# Side-chain swaps in a minibinder against a TnsA domain protein

The target is a TnsA endonuclease N-terminal domain-containing protein from Marinobacter.

Target sequence: MILTTDFFIQLDNGEWEAYSVKPMKALEHDRTIQKQAIEKAYWELQGVKWHIVLDNQLKTIACMNLGLLRHYAETSVTNSVSIPSWIKIFQSAILEKKNISISDAIEETSIKLNIDYKLSSSVLFHCLWHRIIAVNLNIPIHLEKKPIDLGIVINA

Starting minibinder: RRVLIIILYRDKNKDRKAAIVRLVKNGYGNYTPVSEEIEDVPAEDFGEDPDEDEDDPADASPTEEEAKQILYFLALLVNQ

Structure prediction before any mutation:
């Protein structure tokens, strides 16, 4: 019987951790519990911390939002737009117009920088992914909302 | 300065894959991915029992979409 591990992490200190993902329903089966005990023992004998992750821990709003934002992590947007300049104009818009939607603030910024809306929105998502602009990841990201409704806080 | 994540999954053709993702701490203090590599993994190295019941979801490897969810979960963890 070959044990399964779903993913591994190597941390900054060089230590490895192993993770196994199980559906919540699987915990109702004796065979699954026995395999978990064997897998735990196997990794602990190797000096590797072993963890179970239940599927409901992956189905969070934060993970959903990160799935959206991941697309913009390595975008070439930095070649086309000065990020600090974009942020300054975006900040001014949301501070001056407290009821402005995020999409309207993106559009105002795009007009002032003479760039198209798609590039402007890409800059926002890039900044959210890299935490250059703070956002509450526990709220679904919807651009028709006001910045305060998503916890968007403009910090340097 | 870096975190390595290896995710073992099955693609849509049920071929065994490993996604190897390197994260590097950026100038804002957050780990972000800088490379992704996909490798084929033999069944022995994947650690699955080839005679396991396909109807037992507890023993199923993650799908490609589940592997993405795992990556996002790990990205949250390493940035806490």
């Amino acid at each position: 019987m070959i044990l399964t591990t779903d993913f591994f992490i190597q941390l900054d200190n060089g230590e490895w951790e192993a993770y196994s993902v199980k559906p919540m329903k699987a915990l109702e089966h004796d065979r699954t519990i026995q395999k978990q005990a064997i897998e735990k023992a196997y990794w602990e004998l190797q000096g590797v911390k072993w963890h179970i992750v239940l599927d409901n821990q992956l189905k969070t709003i934060a993970c959903m939002n990160l799935g959206l934002l991941r697309h913009y992590a390595e975008t070439s947007v930095t070649n086309s737009v000065s990020i600090p300049s974009w942020i300054k104009i975006f900040q001014s818009a949301i501070l001056e117009k407290k009821n402005i939607s995020i999409s309207d603030a993106i559009e105002e910024t795009s007009i002032k920088l003479n760039i198209d809306y798609k590039l402007s929105s890409s800059v926002l998502f890039h900044c959210l992914w890299h935490r250059i602009i703070a956002v509450n990841l526990n709220i679904p990201i919807h651009l028709e909302k006001k910045p305060i409704d998503l916890g968007i806080v403009i910090n340097a | 300065r870096r975190v390595l994540i290896i995710i073992l999954y099955r693609d849509k053709n049920k071929d065994r894959k490993a996604a190897i993702v390197r994260l590097v701490k950026n100038g804002y203090g957050n780990y972000t991915p800088v490379s992704e590599e996909i490798e084929d993994v033999p069944a022995e190295d994947f650690g699955e029992d080839p005679d396991e019941d396909e109807d037992d979801p507890a023993d199923a490897s993650p799908t490609e979409e589940e592997a993405k969810q795992i990556l996002y979960f790990l990205a949250l963890l390493v940035n806490q």

All structures and changes in binding described here are computed, and none is measured.

## 1. L8H

The swap puts histidine in place of Leu8, on the binder's first strand. The starting design, the parent for now, has no reliably modelled position on the target, so the leucine's contacts are unknown. The L8H change seems to do nothing for predicted binding. The variant's placement is also uncertain, leaving no contacts to interpret, and the parent stays.

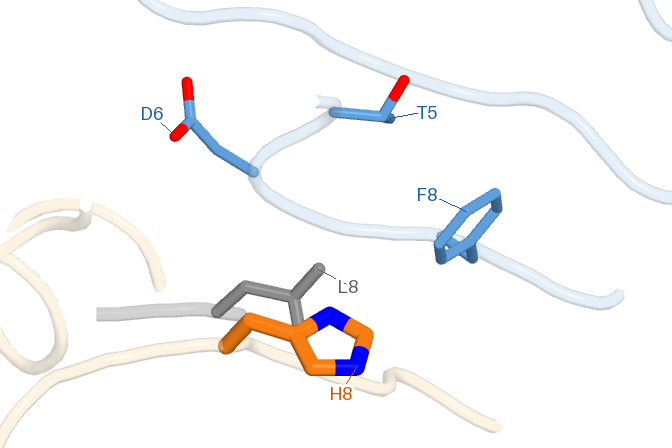
L8H is shown with the old side chain in gray, the new one in orange, and target Thr5, Asp6 and Phe8 in blue. Only one of the repeated predictions is pictured each time, with dashes for its possible hydrogen bonds; only those that persist from model to model count as bonds in the text.

## 2. L8Q

The same binder leucine becomes glutamine, a flexible, neutral amide. With L8Q, predicted binding is essentially unaffected. The complex remains unresolved, which suggests that neither polar replacement supplies what the parent lacks. Leu8 is kept.

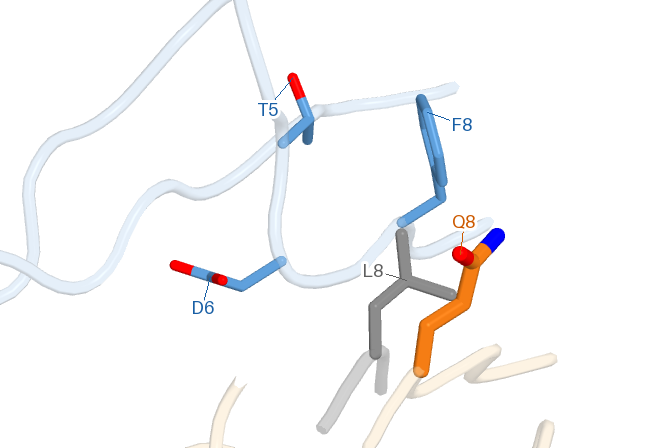
L8Q is shown with target Thr5, Asp6 and Phe8.

## 3. N30Y

Asn30, on the binder's third strand and likewise without dependable contacts, becomes tyrosine. The N30Y mutant looks like a large improvement in predicted binding and becomes the parent. The binder now takes a well-defined position, with Tyr30 lying against target Arg131. Arginine offers a hydrocarbon stem as well as a charged tip, and a side chain with more nonpolar surface than asparagine probably covers it better.

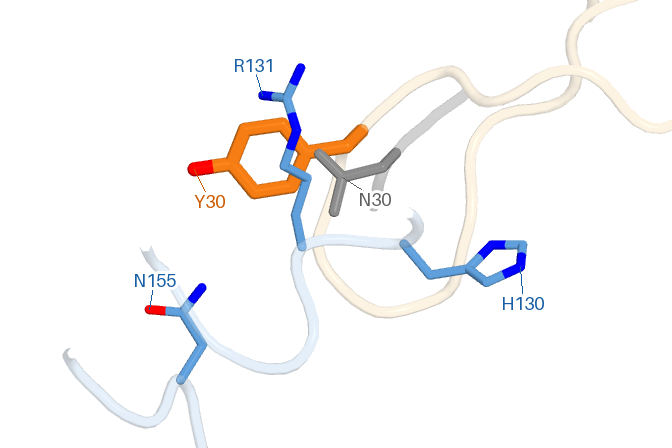
N30Y is shown with target His130, Arg131 and Asn155.

## 4. Y72L

Tyr72, on the binder's second helix, rests against target Cys63, Leu66, Gly67 and Arg70, and is swapped for leucine. It would seem that Y72L leaves predicted affinity about where it was. Leucine keeps target Leu66 and Gly67 but no longer reaches Cys63 or Arg70. A smaller, helix-friendly side chain apparently covers this patch well enough. The parent keeps Tyr72.

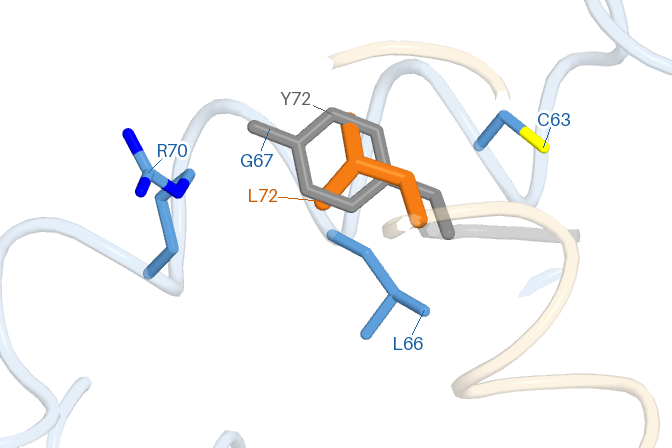
Y72L is shown with target Cys63, Leu66, Gly67 and Arg70.

## 5. Y30R and G47N

Binder Tyr30, which lies against target Arg131, becomes arginine, while Gly47, in a binder loop that grazes target Ile2, Leu3 and Thr4, becomes asparagine. The model suggests that the pair leaves affinity lower than before, and neither swap is kept.

Arg30 still meets target Arg131, now bringing positive charges together, and Asn47 brushes only target Leu3. Elsewhere, binder Asn26 loses its hydrogen bond to the backbone of target His130, and binder Asp59 gains contact with target Lys35. Charge repulsion is a plausible cause, but its effect cannot be separated from the loss of a flexible glycine.

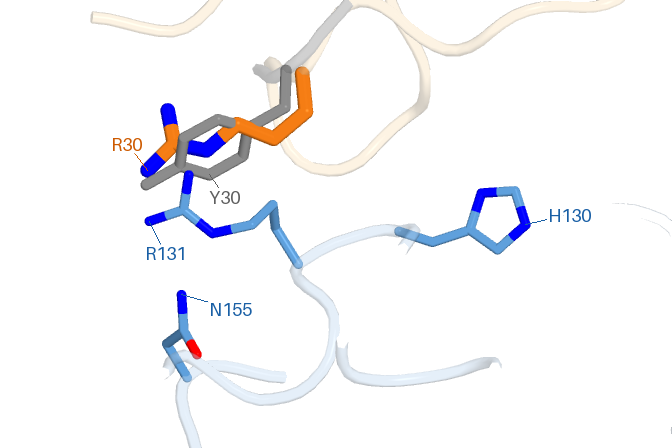
Y30R is shown with target His130, Arg131 and Asn155.

## 6. N79D

Asn79, near the end of the binder's second helix, makes only glancing contact with target Arg131. It becomes aspartate, similar in shape but negatively charged. The N79D change seems to hurt predicted binding badly, and Asn79 stays.

The binder can no longer be placed reliably on the target. The contacts do not explain this, since an acid near arginine might be expected to help. One possibility is that negative charge destabilizes the helix's C-terminal end, where it opposes the helix dipole.

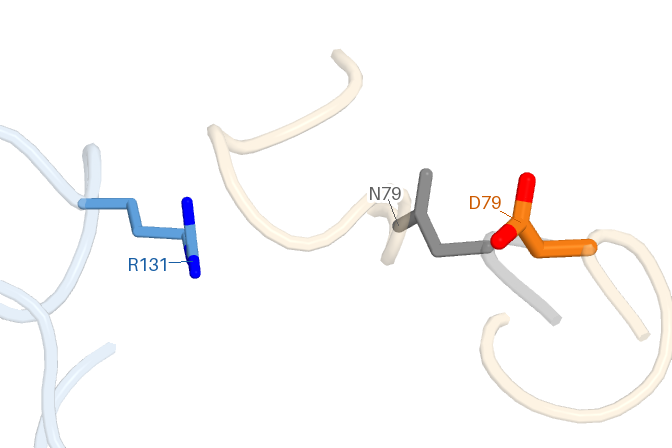
N79D is shown with target Arg131.

## 7. Y72D

Binder Tyr72, which covers target Cys63, Leu66, Gly67 and Arg70, now becomes aspartate. On the matter of Y72D, computed binding is about the same, so the parent stands.

Asp72 touches target Leu66, hydrogen bonds to the backbone of Gly67 and forms a salt bridge with Arg70. Binder Lys68 gains contact with target Arg70, and binder Phe73 with target Cys63, but binder Glu36 loses its own salt bridge to Arg70. The arginine appears to trade one acidic partner for another, which may be why the new interactions bring no net gain.

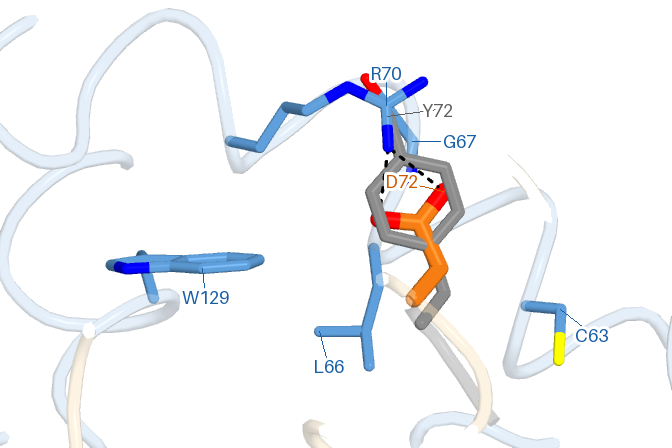
Y72D is shown with target Cys63, Leu66, Gly67, Arg70 and Trp129.

## 8. P33I and L74A

Pro33, on the binder's third strand against target Trp129, becomes isoleucine. Leu74, on the second helix against target Phe7 and Ile9, becomes alanine. In the prediction, the double mutant looks like a large improvement, and both swaps pass into the new parent.

Ile33 stays on target Trp129, while Ala74 retains only Phe7. Binder Val78 now meets target Ile9, and binder Val3 meets target Leu11. Isoleucine suits a strand and restores the backbone NH that proline lacks, while the small alanine may let the helix settle differently against the target. Either or both could be responsible, as neither is tested alone.

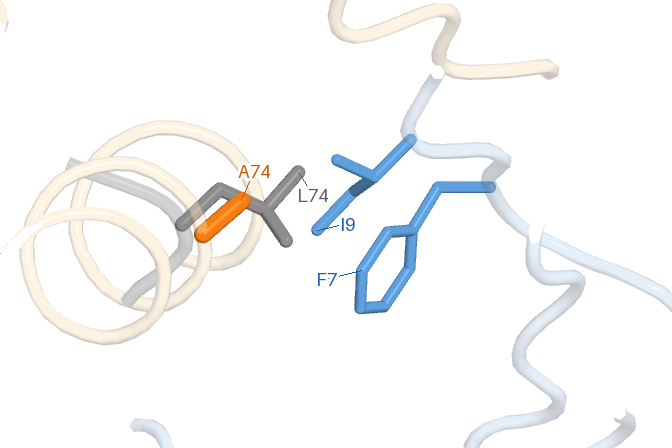
L74A is shown with target Phe7 and Ile9.

## 9. A75M

Ala75, on the binder's second helix, has no consistent contact with the target and is swapped for methionine. It would seem that A75M leaves predicted affinity higher, and this variant becomes the parent.

Met75 reaches target Trp129. Binder Thr32 gains a hydrogen bond to that tryptophan while losing contact with target His130. Also gone are the hydrogen bond from binder Arg2 to target Gln10 and the contact of binder Ala74 with target Phe7. A long, flexible, nonpolar side chain fits well against an indole ring, and fuller engagement of Trp129 probably outweighs those losses.

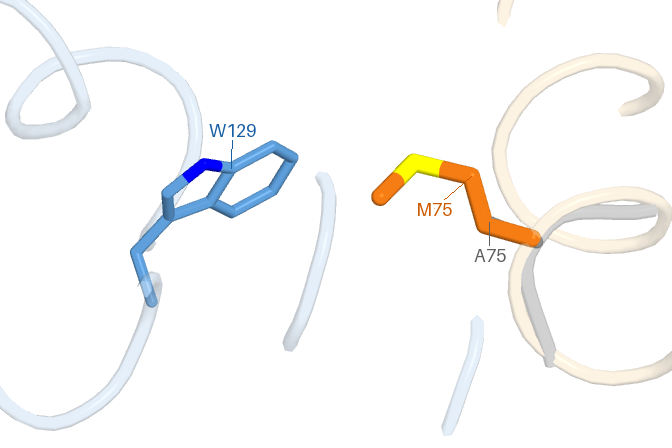
A75M is shown with target Trp129.

## 10. V3T

Val3, on the binder's first strand, touches target Leu11 and becomes threonine, which has a hydroxyl in place of a methyl group. The model suggests that V3T leaves affinity roughly where it was. Thr3 exchanges the Leu11 contact for a hydrogen bond to the backbone of target Gln10, while binder Ala74 and Leu77 pick up target Phe7 and Ile9, respectively. The gains and the loss appear to balance, and Val3 stays.

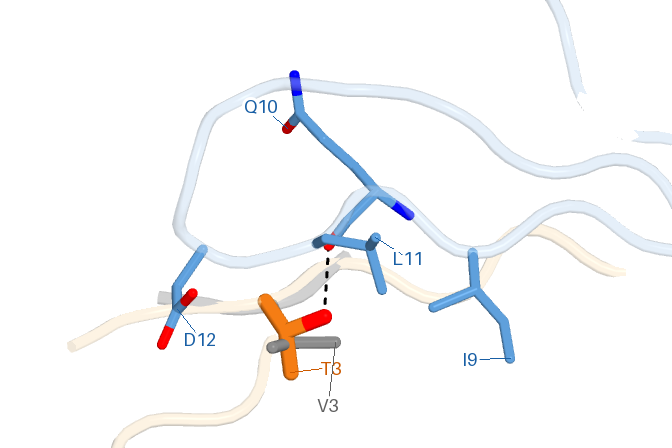
V3T is shown with target Ile9, Gln10, Leu11 and Asp12.

## 11. I6A

Ile6, also on the binder's first strand, hydrogen bonds backbone to backbone with target Phe8 and sets its side chain against Phe8 and Trp16. Trimming it to alanine seems to do little to predicted binding. Ala6 loses Trp16 but keeps both the backbone bond and the contact with Phe8. Strand pairing, which alanine can still provide, probably matters more here than bulk. The swap is not carried forward.

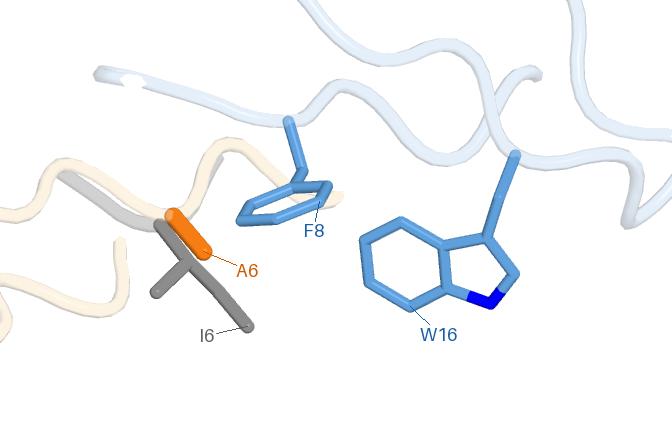
I6A is shown with target Phe8 and Trp16.

## 12. Y30I

Binder Tyr30, still against target Arg131, becomes isoleucine. For Y30I, modelled binding is largely unaffected, and the parent keeps tyrosine. Ile30 leans on the same arginine, so an aromatic ring appears unnecessary in this parent. Taken with the asparagine and arginine variants, this suggests that the position favors an uncharged side chain with ample nonpolar surface.

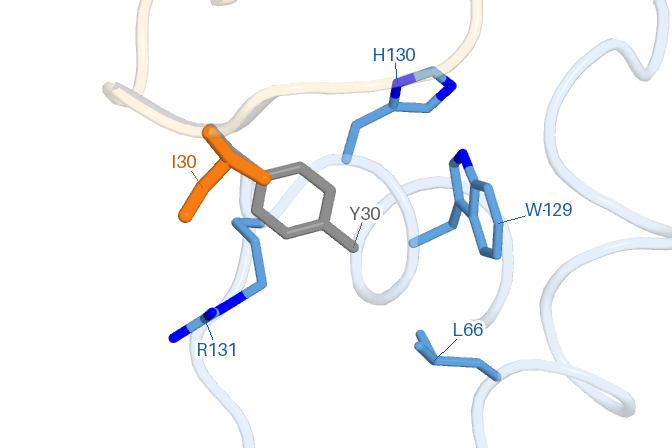
Y30I is shown with target Leu66, Trp129, His130 and Arg131.

## 13. N26T

Asn26, on the binder's second strand, hydrogen bonds to the backbone of target His130 and is swapped for threonine. Honestly, the N26T mutant looks like a wash in the prediction. Thr26 has no lasting contact with the target, and binder Tyr28 also loses touch with target Asn155. Both interactions seem dispensable, perhaps because water can satisfy the freed polar groups. Asn26 remains.

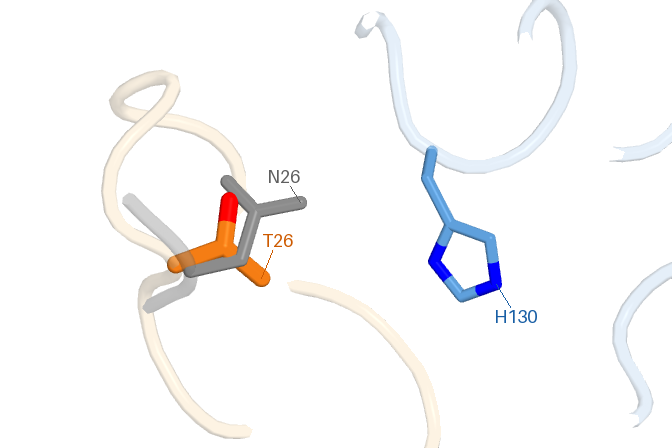
N26T is shown with target His130.

## 14. I6V

Binder Ile6, paired with the backbone of target Phe8 and touching Phe8 and Trp16, is shortened by a carbon to valine. It would seem that I6V leaves computed affinity where it was. Val6 preserves all these interactions, and binder Leu4 adds a contact with target Gln10. Both side chains are branched and suit a strand, which likely makes them interchangeable here. The parent is unchanged.

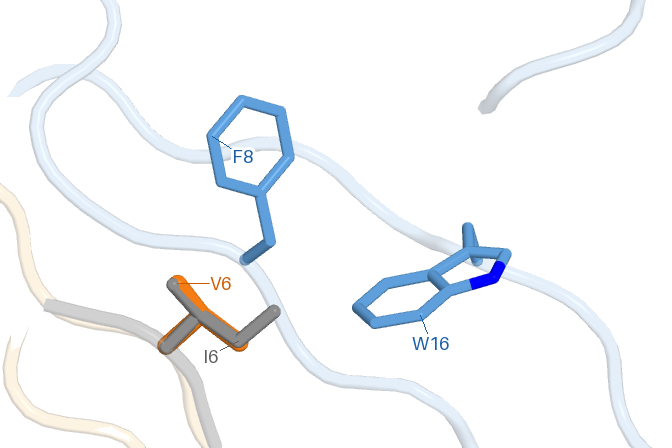
I6V is shown with target Phe8 and Trp16.

## 15. F73L

Phe73, on the binder's second helix, sits among target Phe7, Val53, Gln57 and Leu58, and becomes leucine. The model suggests that F73L leaves affinity much as before, so Phe73 stays.

Leu73 holds on to target Val53 and Leu58 only. Its binder neighbors make new contacts, Gln69 with target Leu58 and both Ala74 and Leu77 with target Phe7. The helix may compensate for the missing ring by spreading its coverage of this largely nonpolar patch over other residues.

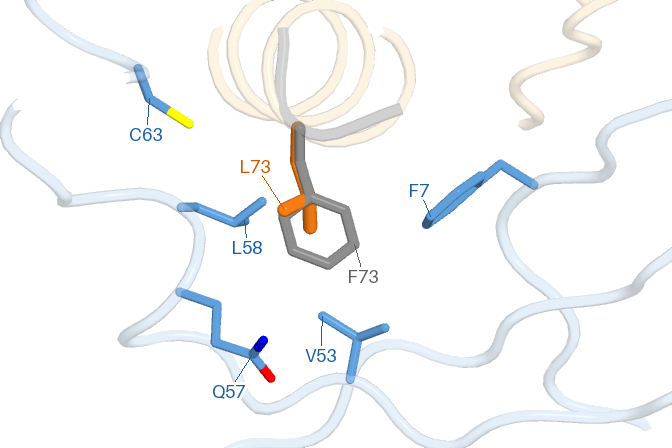
F73L is shown with target Phe7, Val53, Gln57, Leu58 and Cys63.

## 16. R22T

Arg22, on the binder's second strand, makes no persistent contact with the target and becomes threonine. The R22T change seems to do nothing to predicted binding. Thr22 does not engage the target either, so the charge and length of this side chain probably matter little to the interface. The parent retains arginine.

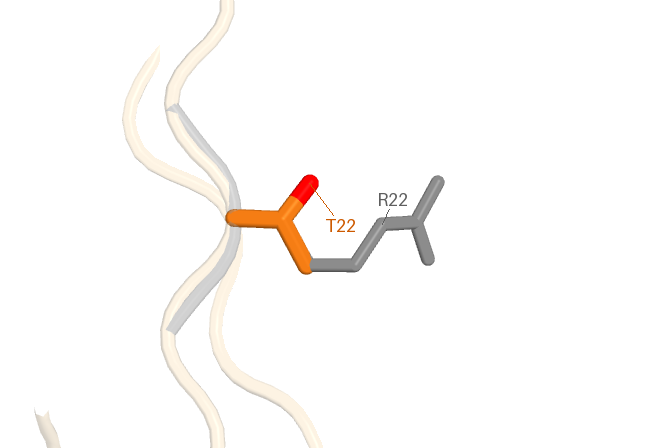
R22T is shown with no target residue near enough to be drawn.

## 17. D53Y

Asp53, on the binder's first helix, touches target Ile2 and is swapped for tyrosine. On the matter of D53Y, predicted binding holds about level. Tyr53 touches the same isoleucine and finds no further partner. A ring might seem a better match for a nonpolar residue, but this loop at the target's N-terminus may offer little extra surface to bury. Asp53 stays.

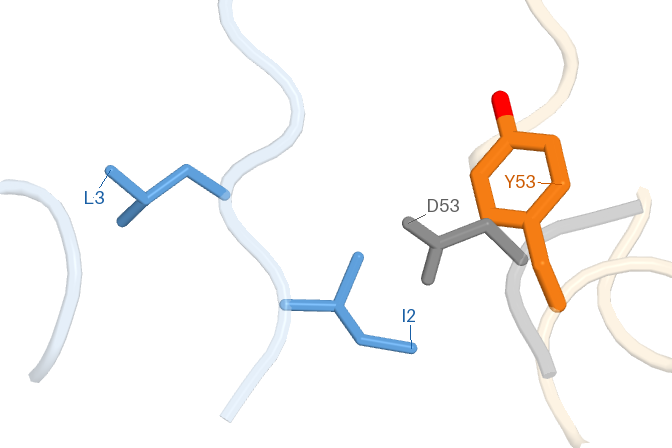
D53Y is shown with target Ile2 and Leu3.

## 18. V3M

Binder Val3, in contact with target Leu11, becomes the longer methionine. The V3M mutant looks like a wash for modelled binding and is not kept. Met3 retains Leu11 and extends to target Asp12, whose charged side chain likely offers little to a nonpolar partner. With valine, threonine and methionine all faring alike, the position appears permissive.

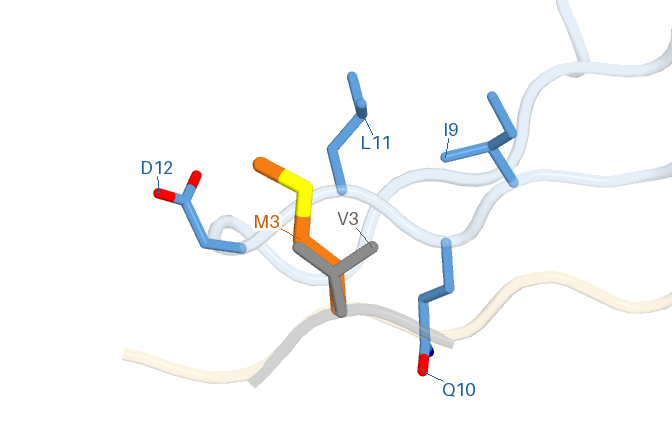
V3M is shown with target Ile9, Gln10, Leu11 and Asp12.

## 19. L4K and E36D

Leu4, on the binder's first strand, pairs with the backbone of target Gln10 and touches Trp16; it becomes lysine. Glu36, on the binder's third strand, forms a salt bridge with target Arg70; it becomes aspartate. It would seem that the pair leaves predicted affinity about where it was, and the parent stands.

Lys4 keeps the backbone hydrogen bond and the Trp16 contact, presumably using its hydrocarbon stem against the ring. Asp36, though shorter, still bridges to Arg70. Preserving these interactions probably accounts for the even result.

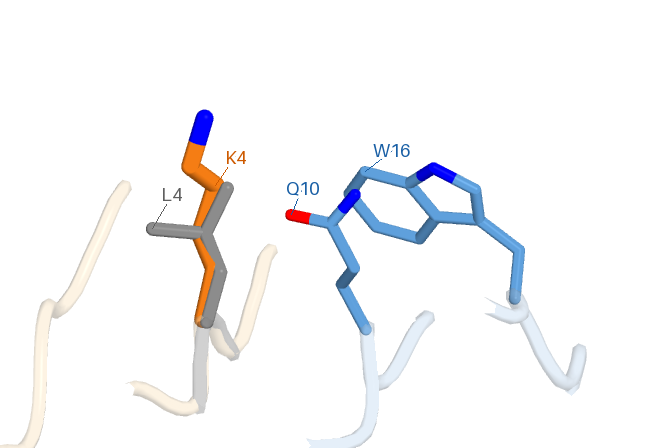
L4K is shown with target Gln10 and Trp16.

## The best design

The highest-ranked design is variant 9, which carries N30Y, P33I, L74A and A75M. It is predicted to bind far better than the start, and its interface is modelled with confidence.

Final sequence: RRVLIIILYRDKNKDRKAAIVRLVKNGYGYYTIVSEEIEDVPAEDFGEDPDEDEDDPADASPTEEEAKQILYFAMLLVNQ

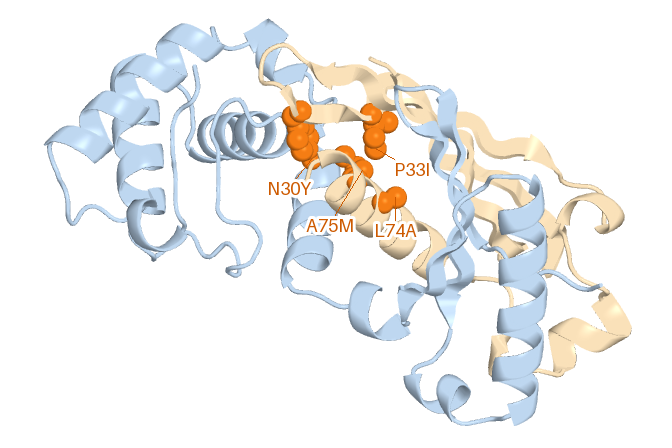
The whole final complex is shown with the target in pale blue, the binder in pale orange, and side chains that differ from the start as orange spheres.

## What this target wants from a binder

The predictions favor nonpolar coverage of target Trp129 and Arg131, as every improved variant includes a swap that touches one of them. Binder position 30 does well with tyrosine or isoleucine against Arg131, and position 75 with a methionine long enough to reach Trp129. Isoleucine at 33, also on Trp129, is favored in combination with alanine at 74.

In the modelled complex, binder positions 4, 6 and 8 pair through their backbones with target Gln10, Phe8 and Asp6. The side chains tried at 4 and 6 preserve that pairing and are tolerated. The binder's second helix supplies a hydrophobic face, with Ile70 and Phe73 around target Phe7 and Leu58, Leu76 against target Ala62, Cys63 and Leu66, and Leu77 and Val78 on target Tyr19 and Ile9. Binder acids meet the target's basic residues, Glu36 at Arg70, Asp56 at Lys35, and Asp59 at Lys22 and Lys35. Most of these helix and acidic positions are not varied, so their importance is inferred from the structure.

The predictions argue against aspartate at binder position 79 and, less certainly because another swap accompanies it, a positive charge at 30 beside target Arg131. They show little preference among the residues tried at binder positions 3, 6, 22, 26, 53, 72 and 73, where gaining or losing an individual contact leaves expected binding about the same.